# Mutating a minibinder against ubiquitin-conjugating enzyme E2 25

The binder covered a helix and the neighbouring strand and loop residues on the UBC core domain of *Caenorhabditis elegans* ubiquitin-conjugating enzyme E2 25. This surface mixed charged side chains with hydrophobic ones. All structures and outcomes here were computed, and none was tested by experiment.

Target sequence: TATDRLMKEIRDIHRSEHFKNGIYTFELEKEENLYQWWIKLHKVDEDSPLFEDMKKLKKDHNQDHLLFSFTFNEKFPCDPPFVRVVAPHINQGFVLGGGAICMELLTKQGWSSAYSIESCILQIAATLVKGRARISFDAKHTSTYSMARAQQSFKSLQQIHAKSGWY

Starting binder, 71 residues: QKPKLSAKEAFKEIVANFLAAFDGPDNDEAAIMDAIAKMKDAVKRNDDPAYAGKVQKQYEDMKSFLLAELQ

This is the structural model for those sequences.
């Protein structure tokens, strides 16, 4: 079941070297709900401008991570997780206006049930750097992304991919 | 003996003890059985009858997963 697979993923994350080394941390959004996770990404490529932005975020806003929401449905692992950036606001890096992330592996077409959630977390980190993501420190961007906006942006992207044959 | 728990606290203790079962080596029977006992204790201490079914269900799912790891 989806619940069984999620418990396996939690076990595997808890034992992983990246989790043990604090590259990312994991929390359930509500302790009773295995289908909604917070992932806190503490570290990306140390040579990237994004990592420099993360140092500023910690210094200026007392936040030592990029916060992601992972939402699973009952078809998991056949369906991918729905992933959005919650905070901070990120420019570029394949992050859409609602915080959804434009990555093929997060689409139904590009997802595989064999992918682990840890691999998703690590690929997101790499994709942000490759996509030249920067943290926005604009005062009007101090709020978190909304779930509704993220869902709308991701839905629009799926329509584009279907029409173009996934370019 | 131990104080009662809100439903939120009971869920939190169940998850924490589930995760603690994985701190040591794979298939550590003693750690798994200890985690199950502590999760069961948290279920017993839940003082919110509206959530008793959900707390019990979470315990049963996590217990079953841990026991399957020993197989």
């Amino acid at each position: 079941t989806a619940t069984d697979r999620l418990m396996k993923e939690i076990r595997d994350i808890h034992r992983s070297e990246h989790f043990k080394n604090g590259i990312y941390t994991f929390e359930l959004e509500k302790e009773e709900n295995l289908y909604q996770w917070w992932i806190k990404l503490h570290k990306v490529d140390e040579d990237s401008p994004l990592f420099e932005d993360m140092k500023k975020l910690k210094k200026d806003h007392n936040q030592d991570h990029l916060l992601f929401s992972f939402t699973f449905n009952e078809k998991f692992p056949c369906d991918p997780p729905f992933v959005r950036v919650v905070a901070p606001h990120i420019n570029q890096g394949f992050v859409l206006g609602g915080g959804a992330i434009c990555m093929e592996l997060l689409t139904k077409q590009g997802w595989s049930s064999a992918y682990s959630i840890e691999s998703c977390i690590l690929q997101i980190a790499a994709t942000l750097v490759k996509g030249r993501a920067r943290i926005s420190f604009d005062a009007k961007h101090t709020s978190t992304y909304s779930m509704a906006r993220a869902q709308q942006s991701f839905k629009s992207l799926q329509q584009i991919h279907a029409k173009s044959g996934w370019y | 003996q131990k104080p009662k728990l809100s439903a939120k606290e009971a869920f939190k203790e169940i998850v924490a003890n589930f995760l603690a079962a994985f701190d040591g080596p794979d298939n550590d029977e003693a750690a798994i059985m200890d985690a199950i006992a502590k999760m069961k204790d948290a279920v017993k201490r839940n003082d919110d009858p509206a959530y008793a079914g959900k707390v019990q269900k979470q315990y049963e799912d996590m217990k079953s997963f841990l026991l399957a790891e020993l197989q």

The binder's first helix ran from target Glu31 and Glu32, met by Phe11, to target Arg11 and Arg15, met by Phe22. Its third helix laid Phe65 against target Met7, Lys8 and Arg11. Each trial mutated the baseline, meaning the best binder so far, and was compared with it.

## Trial 1: Met62Tyr + Phe65Ile

Met62Tyr + Phe65Ile was predicted to bind far worse. In the third helix, Phe65 had rested on the target helix, while Met62 grazed target Met7 and Leu34. The mutant had no reliable pose, so lost aromatic packing and crowding by tyrosine were only possible explanations.

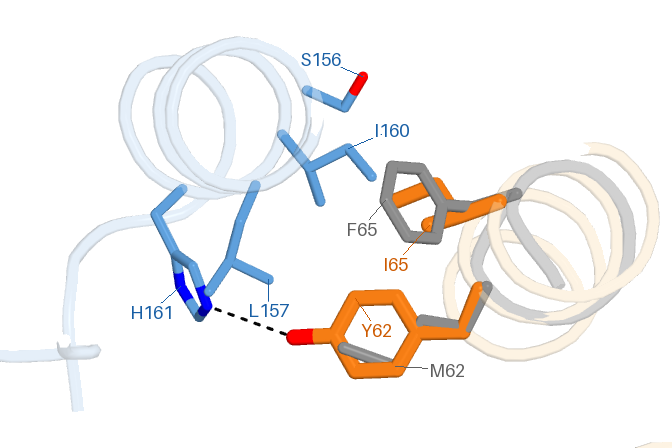
Phe65Ile and Met62Tyr near target Ser156, Leu157, Ile160 and His161, with the baseline superimposed, old side chains gray, new ones orange and target residues blue. Here and below, any dashes link polar atoms that lie close in one sampled model; only those that persist from model to model count as bonds in the text.

## Trial 2: Leu19Val + Glu60Gln + Ser64Arg

Predicted binding improved with Leu19Val + Glu60Gln + Ser64Arg, which became the baseline. In the first helix, Val19 still touched target His14 but lost leucine's backbone hydrogen bond. In the third, Arg64 gained a salt bridge to target Asp4, Met62 settled against target Met7 and Leu34, and position 60 remained without steady contact. The new charge pair plausibly helped, though it was not tested alone.

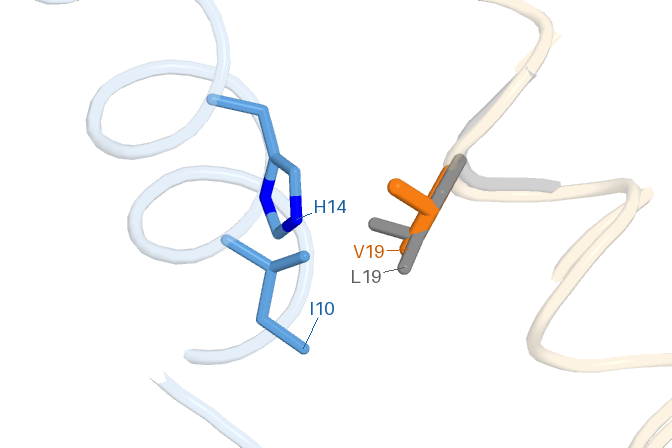
Leu19Val beside target Ile10 and His14.

## Trial 3: Phe22Gln + Asp26Tyr + Met62Val

Phe22Gln + Asp26Tyr + Met62Val gave much worse predicted binding. The mutations removed a ring from target Arg11 and Arg15, took away the loop charge paired with Arg15, and shortened the side chain facing target Met7 and Leu34. No dependable pose emerged to distinguish these losses.

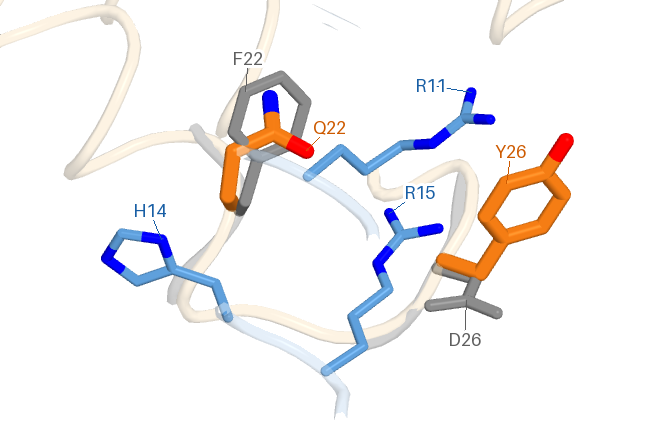
Phe22Gln and Asp26Tyr near target Arg11, His14 and Arg15, with the baseline superimposed.

## Trial 4: Phe11Asn + Met62Ala + Glu69Tyr

With Phe11Asn + Met62Ala + Glu69Tyr, the design was expected to bind far worse. Phe11 and Met62 had supplied hydrophobic packing, and third-helix Glu69 had formed a salt bridge with target Arg11. The smaller residues at 11 and 62 may have left gaps, but the mutant could not be placed with confidence.

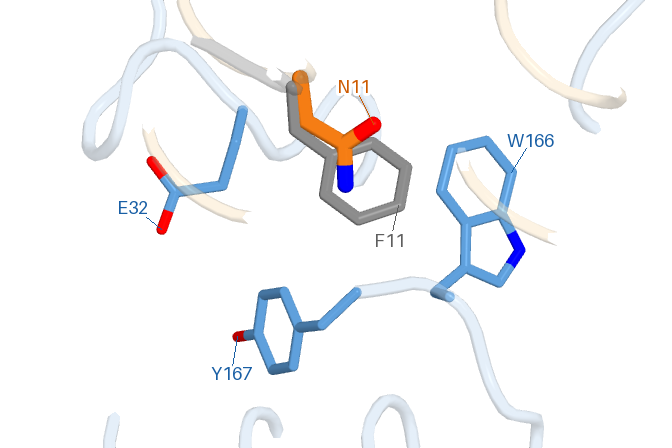
Phe11Asn near target Glu32, Trp166 and Tyr167, with the baseline overlaid.

## Trial 5: Phe11Leu + Phe22Glu + Pro25Asp

Modelled binding fell sharply with Phe11Leu + Phe22Glu + Pro25Asp. Both rings had lain against the target, whereas loop residue Pro25 only brushed target Arg15. Acids near arginines might have seemed attractive, yet no trustworthy pose formed, suggesting that charge could not replace the lost packing.

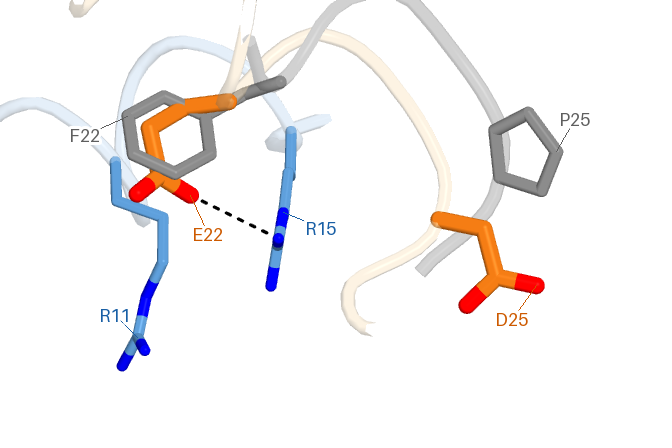
Phe22Glu and Pro25Asp near target Arg11 and Arg15, with the baseline overlaid.

## Trial 6: Phe11Asn + Gln58Asn

Phe11Asn + Gln58Asn was predicted to bind much worse. Asn11 touched target Glu32 but no longer Glu31. Third-helix Gln58 had hydrogen-bonded to the backbone of Glu31, whereas asparagine, one carbon shorter, merely grazed Glu32. Binder Val15 and Phe22 also lost contacts, and new packing of binder Lys8 against Glu32 apparently could not compensate.

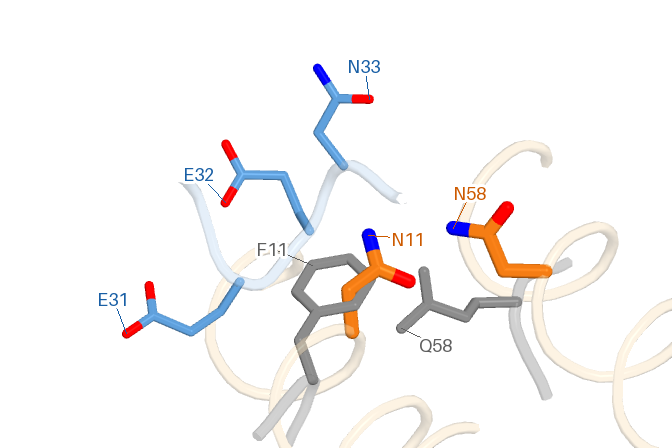
Phe11Asn and Gln58Asn beside target Glu31, Glu32 and Asn33.

## Trial 7: Lys12Arg + Val15Phe

The first-helix pair Lys12Arg + Val15Phe was predicted to bind better and was carried forward. Val15 had touched target Leu28 and Glu31, whereas phenylalanine spread across target Ile10, Phe26, Leu28 and Leu34, a hydrophobic patch suited to a large ring. Arg12 kept lysine's packing against target Glu31 and added a salt bridge. Either change could have contributed.

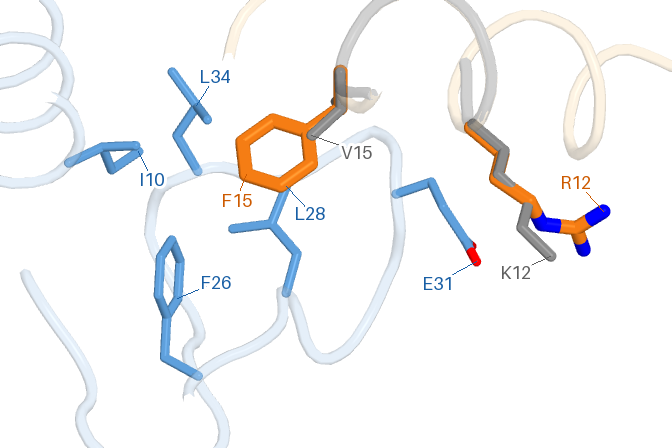
Val15Phe and Lys12Arg beside target Ile10, Phe26, Leu28, Glu31 and Leu34.

## Trial 8: Arg12Tyr + Phe65Trp

Arg12Tyr + Phe65Trp made computed binding far worse. Tyr12 still touched target Glu31, without the salt bridge. Trp65 kept phenylalanine's partners and added packing and a hydrogen bond at target Asp4, but binder Phe15 left target Leu34 and binder Glu69 stopped packing against target Arg11. The larger ring may have gained local contacts at the expense of overall fit.

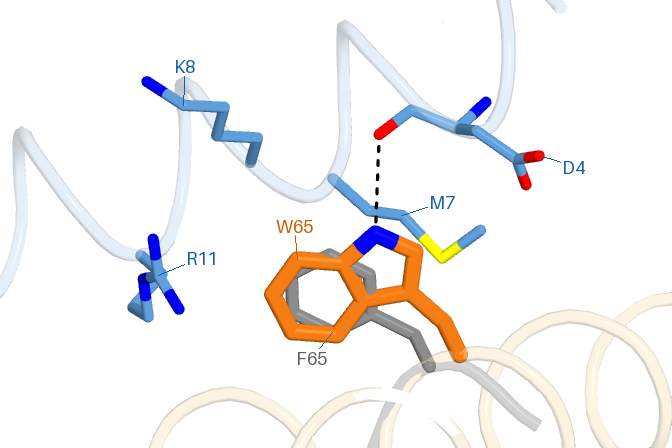
Phe65Trp beside target Asp4, Met7, Lys8 and Arg11.

## Trial 9: Asp26Glu + Met33Gln + Glu69Leu

Asp26Glu + Met33Gln + Glu69Leu improved predicted binding and became the baseline. The longer Glu26 moved its salt bridge from target Arg15 to Arg11 while resting against Arg15. Leu69 gave up glutamate's salt bridges to both arginines but still lay against Arg11. Position 33, in the second helix, had no steady contact either way.

Binder Phe22 stopped packing against target Arg15, but the Gly24 backbone now hydrogen-bonded to that arginine, and binder Asn27 to target Arg11. The loop seemed to have taken over the polar interactions from the third helix.

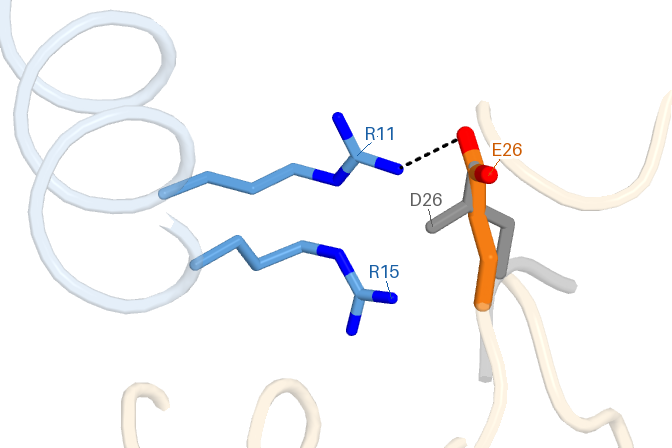
Asp26Glu beside target Arg11 and Arg15.

## Trial 10: Gly24Thr + Pro25Asp + Ala37Ser

Worse binding was predicted for Gly24Thr + Pro25Asp + Ala37Ser. Thr24 kept the backbone hydrogen bond to target Arg15 and Asp25 added another, while second-helix position 37 stayed out of steady contact. However, binder Phe22 lost its bond to Arg15, and Glu26 lost its hold on both target arginines. Replacing glycine and proline, which have unusual backbone preferences, probably reshaped the loop.

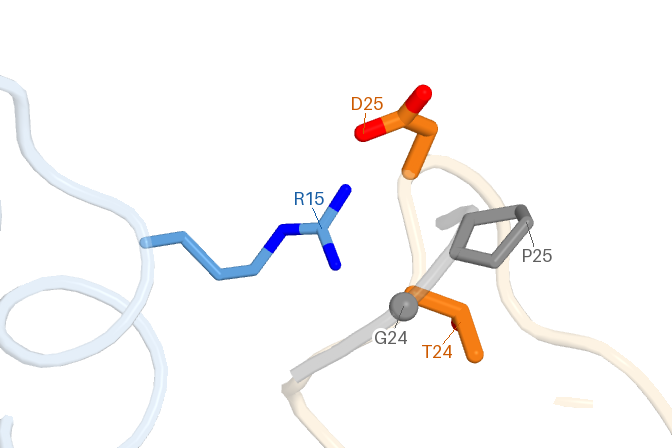
Gly24Thr and Pro25Asp beside target Arg15.

## Trial 11: Arg12Tyr + Val19Thr + Phe65Glu

Arg12Tyr + Val19Thr + Phe65Glu was modelled to bind far worse. The binder changed pose: Tyr12 left target Glu31 for a patch including Phe94 and His161, Thr19 left target His14 for Gly97 and Ser153, and Glu65 had no lasting partner. Losing both a salt bridge and a ring may have undermined the original placement.

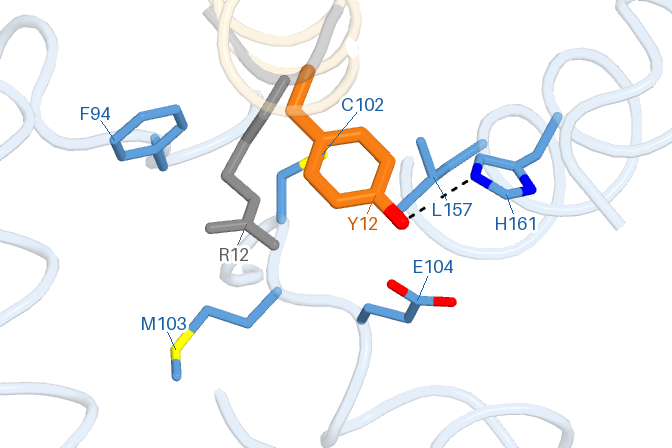
Arg12Tyr near target Phe94, Cys102, Met103, Glu104, Leu157 and His161, with the baseline superimposed.

## Trial 12: Phe18Lys + Val19Trp + Gln58Arg

Predicted binding dropped steeply with Phe18Lys + Val19Trp + Gln58Arg. First-helix Phe18 had covered target Met7, Val19 had touched target His14, and Gln58 had bonded to the target backbone. A charge against methionine and extra bulk elsewhere were plausible mismatches, but the pose was too uncertain to show this.

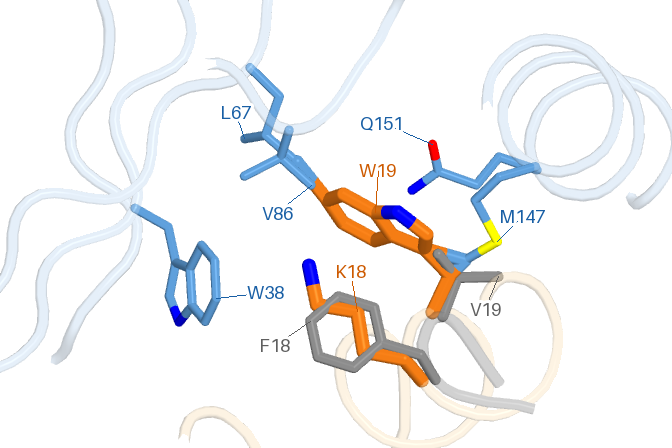
Val19Trp and Phe18Lys near target Trp38, Leu67, Val86, Met147 and Gln151, with the baseline overlaid.

## Trial 13: Phe11Leu + Phe22Gln + Leu69Gln

For Phe11Leu + Phe22Gln + Leu69Gln, the prediction was much worse binding. Leu11 lost target Glu31, Gln22 lost target His14 despite still engaging Arg11 and Arg15, and Gln69 only skimmed those arginines. Binder Asn27 and Gln58 also lost their hydrogen bonds. Reduced nonpolar surface likely loosened the interface, despite new contacts with target Ile10, Gly165 and Tyr167.

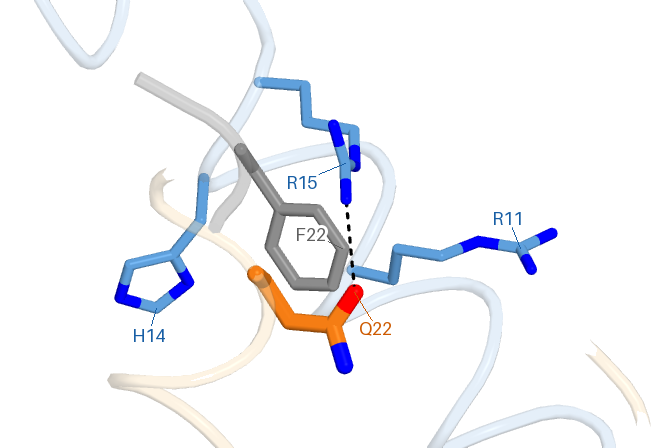
Phe22Gln beside target Arg11, His14 and Arg15.

## Trial 14: Phe22Trp + Arg64Lys

Phe22Trp + Arg64Lys was expected to bind far worse. Phe22 had fitted against target Arg11 and His14, and Arg64 had paired with target Asp4. Both mutations preserved chemical class, yet no reliable pose remained. Side-chain shape presumably mattered, though at which position was unclear.

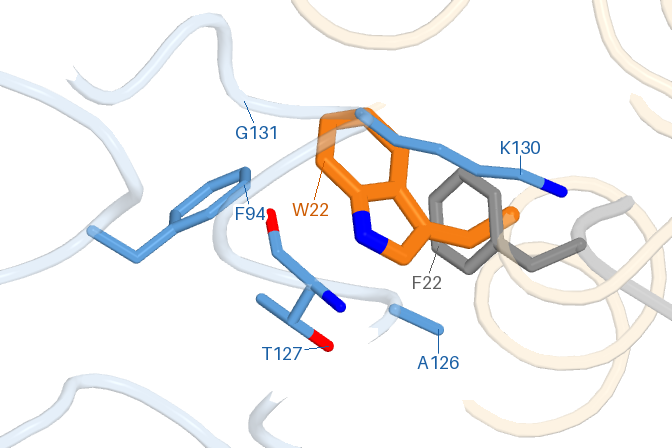
Phe22Trp near target Phe94, Ala126, Thr127, Lys130 and Gly131, with the baseline superimposed.

## Trial 15: Phe15Leu + Gly24Glu

Phe15Leu + Gly24Glu worsened modelled binding. Of the target's hydrophobic patch, Leu15 reached only Leu28. Glu24 kept the backbone bond to target Arg15, but binder Glu26 lost its contacts with target Arg11 and Arg15. New hydrogen bonds to target His14 apparently did not offset these losses.

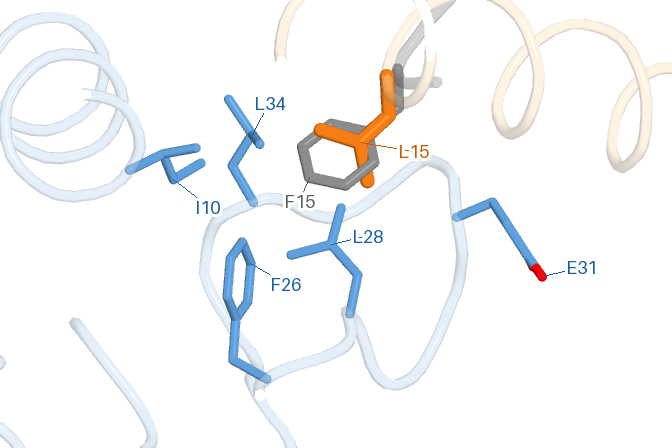
Phe15Leu beside target Ile10, Phe26, Leu28, Glu31 and Leu34.

## Trial 16: Phe11Met + Phe15Leu + Glu26Asp

Far worse binding was computed for Phe11Met + Phe15Leu + Glu26Asp. Met11 retained target Glu31 and Glu32, and Asp26 formed salt bridges with target Arg11 and Arg15. However, Leu15 again reached only target Leu28, binder Met62 left target Met7, and binder Asn27 and Gln58 lost their hydrogen bonds. Extra charge pairing seemed a poor substitute for close fit.

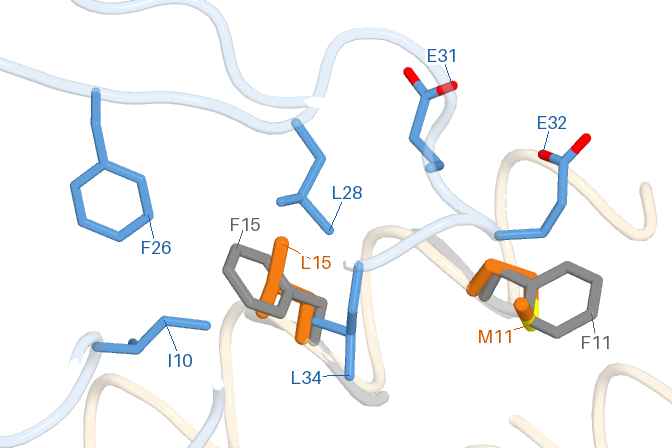
Phe15Leu and Phe11Met beside target Ile10, Phe26, Leu28, Glu31, Glu32 and Leu34.

## Trial 17: Arg12Lys + Val19Leu

Arg12Lys + Val19Leu left predicted binding about the same, and the baseline stayed. Lys12 lost the salt bridge to target Glu31, and binder Gln58 its bond there, while Leu19 and binder Asp23 gained hydrogen bonds to target His14. Unless their effects cancelled, these reversions suggested that the earlier gains owed more to binder Phe15 and Arg64.

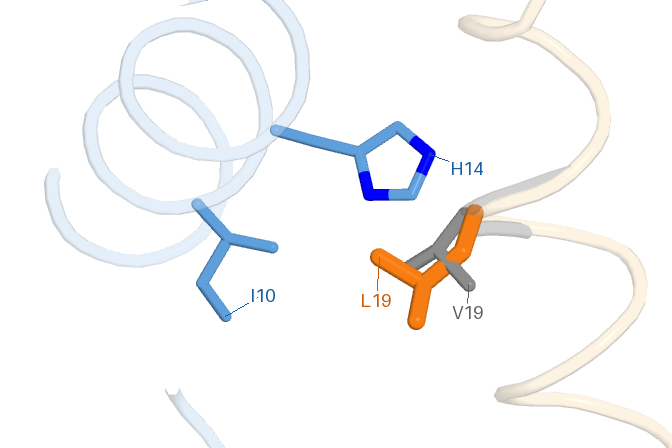
Val19Leu beside target Ile10 and His14.

## The resulting design

The best design came from trial 9 and was predicted to bind far better than the start, with a confidently modelled interface. It carried Lys12Arg + Val15Phe + Leu19Val + Asp26Glu + Met33Gln + Glu60Gln + Ser64Arg + Glu69Leu.

Final sequence: QKPKLSAKEAFREIFANFVAAFDGPENDEAAIQDAIAKMKDAVKRNDDPAYAGKVQKQYQDMKRFLLALLQ

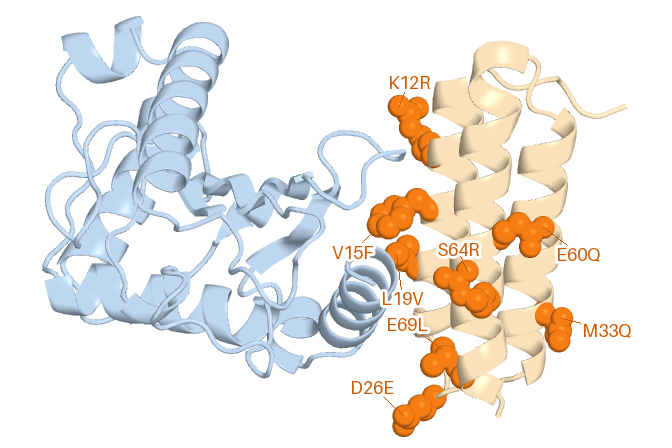
The final complex, with the target pale blue, the binder pale orange and side chains that differ from the start as orange spheres.

## What this target wanted from a binder

Because mutations always came in groups, each positional preference remained an inference. The predictions favored phenylalanines at binder position 11 against target Glu31 and Glu32, at 15 on the hydrophobic patch, and at 18, 22 and 65 along the target helix. Binder Met62 and Leu69 supplied further nonpolar packing.

Around these, they favored polar groups with enough reach: binder Glu26 and Asn27 for target Arg11, Gln58 for the backbone of target Glu31, and Arg64 for target Asp4. At binder positions 12 and 19, lysine with leucine served about as well as arginine with valine.

The predictions disfavored designs that replaced the phenylalanines, even with tryptophan, resized Met62, or altered the loop's Gly24 and Pro25. Added hydrogen bonds and salt bridges did not rescue designs that gave up the phenylalanines' fit.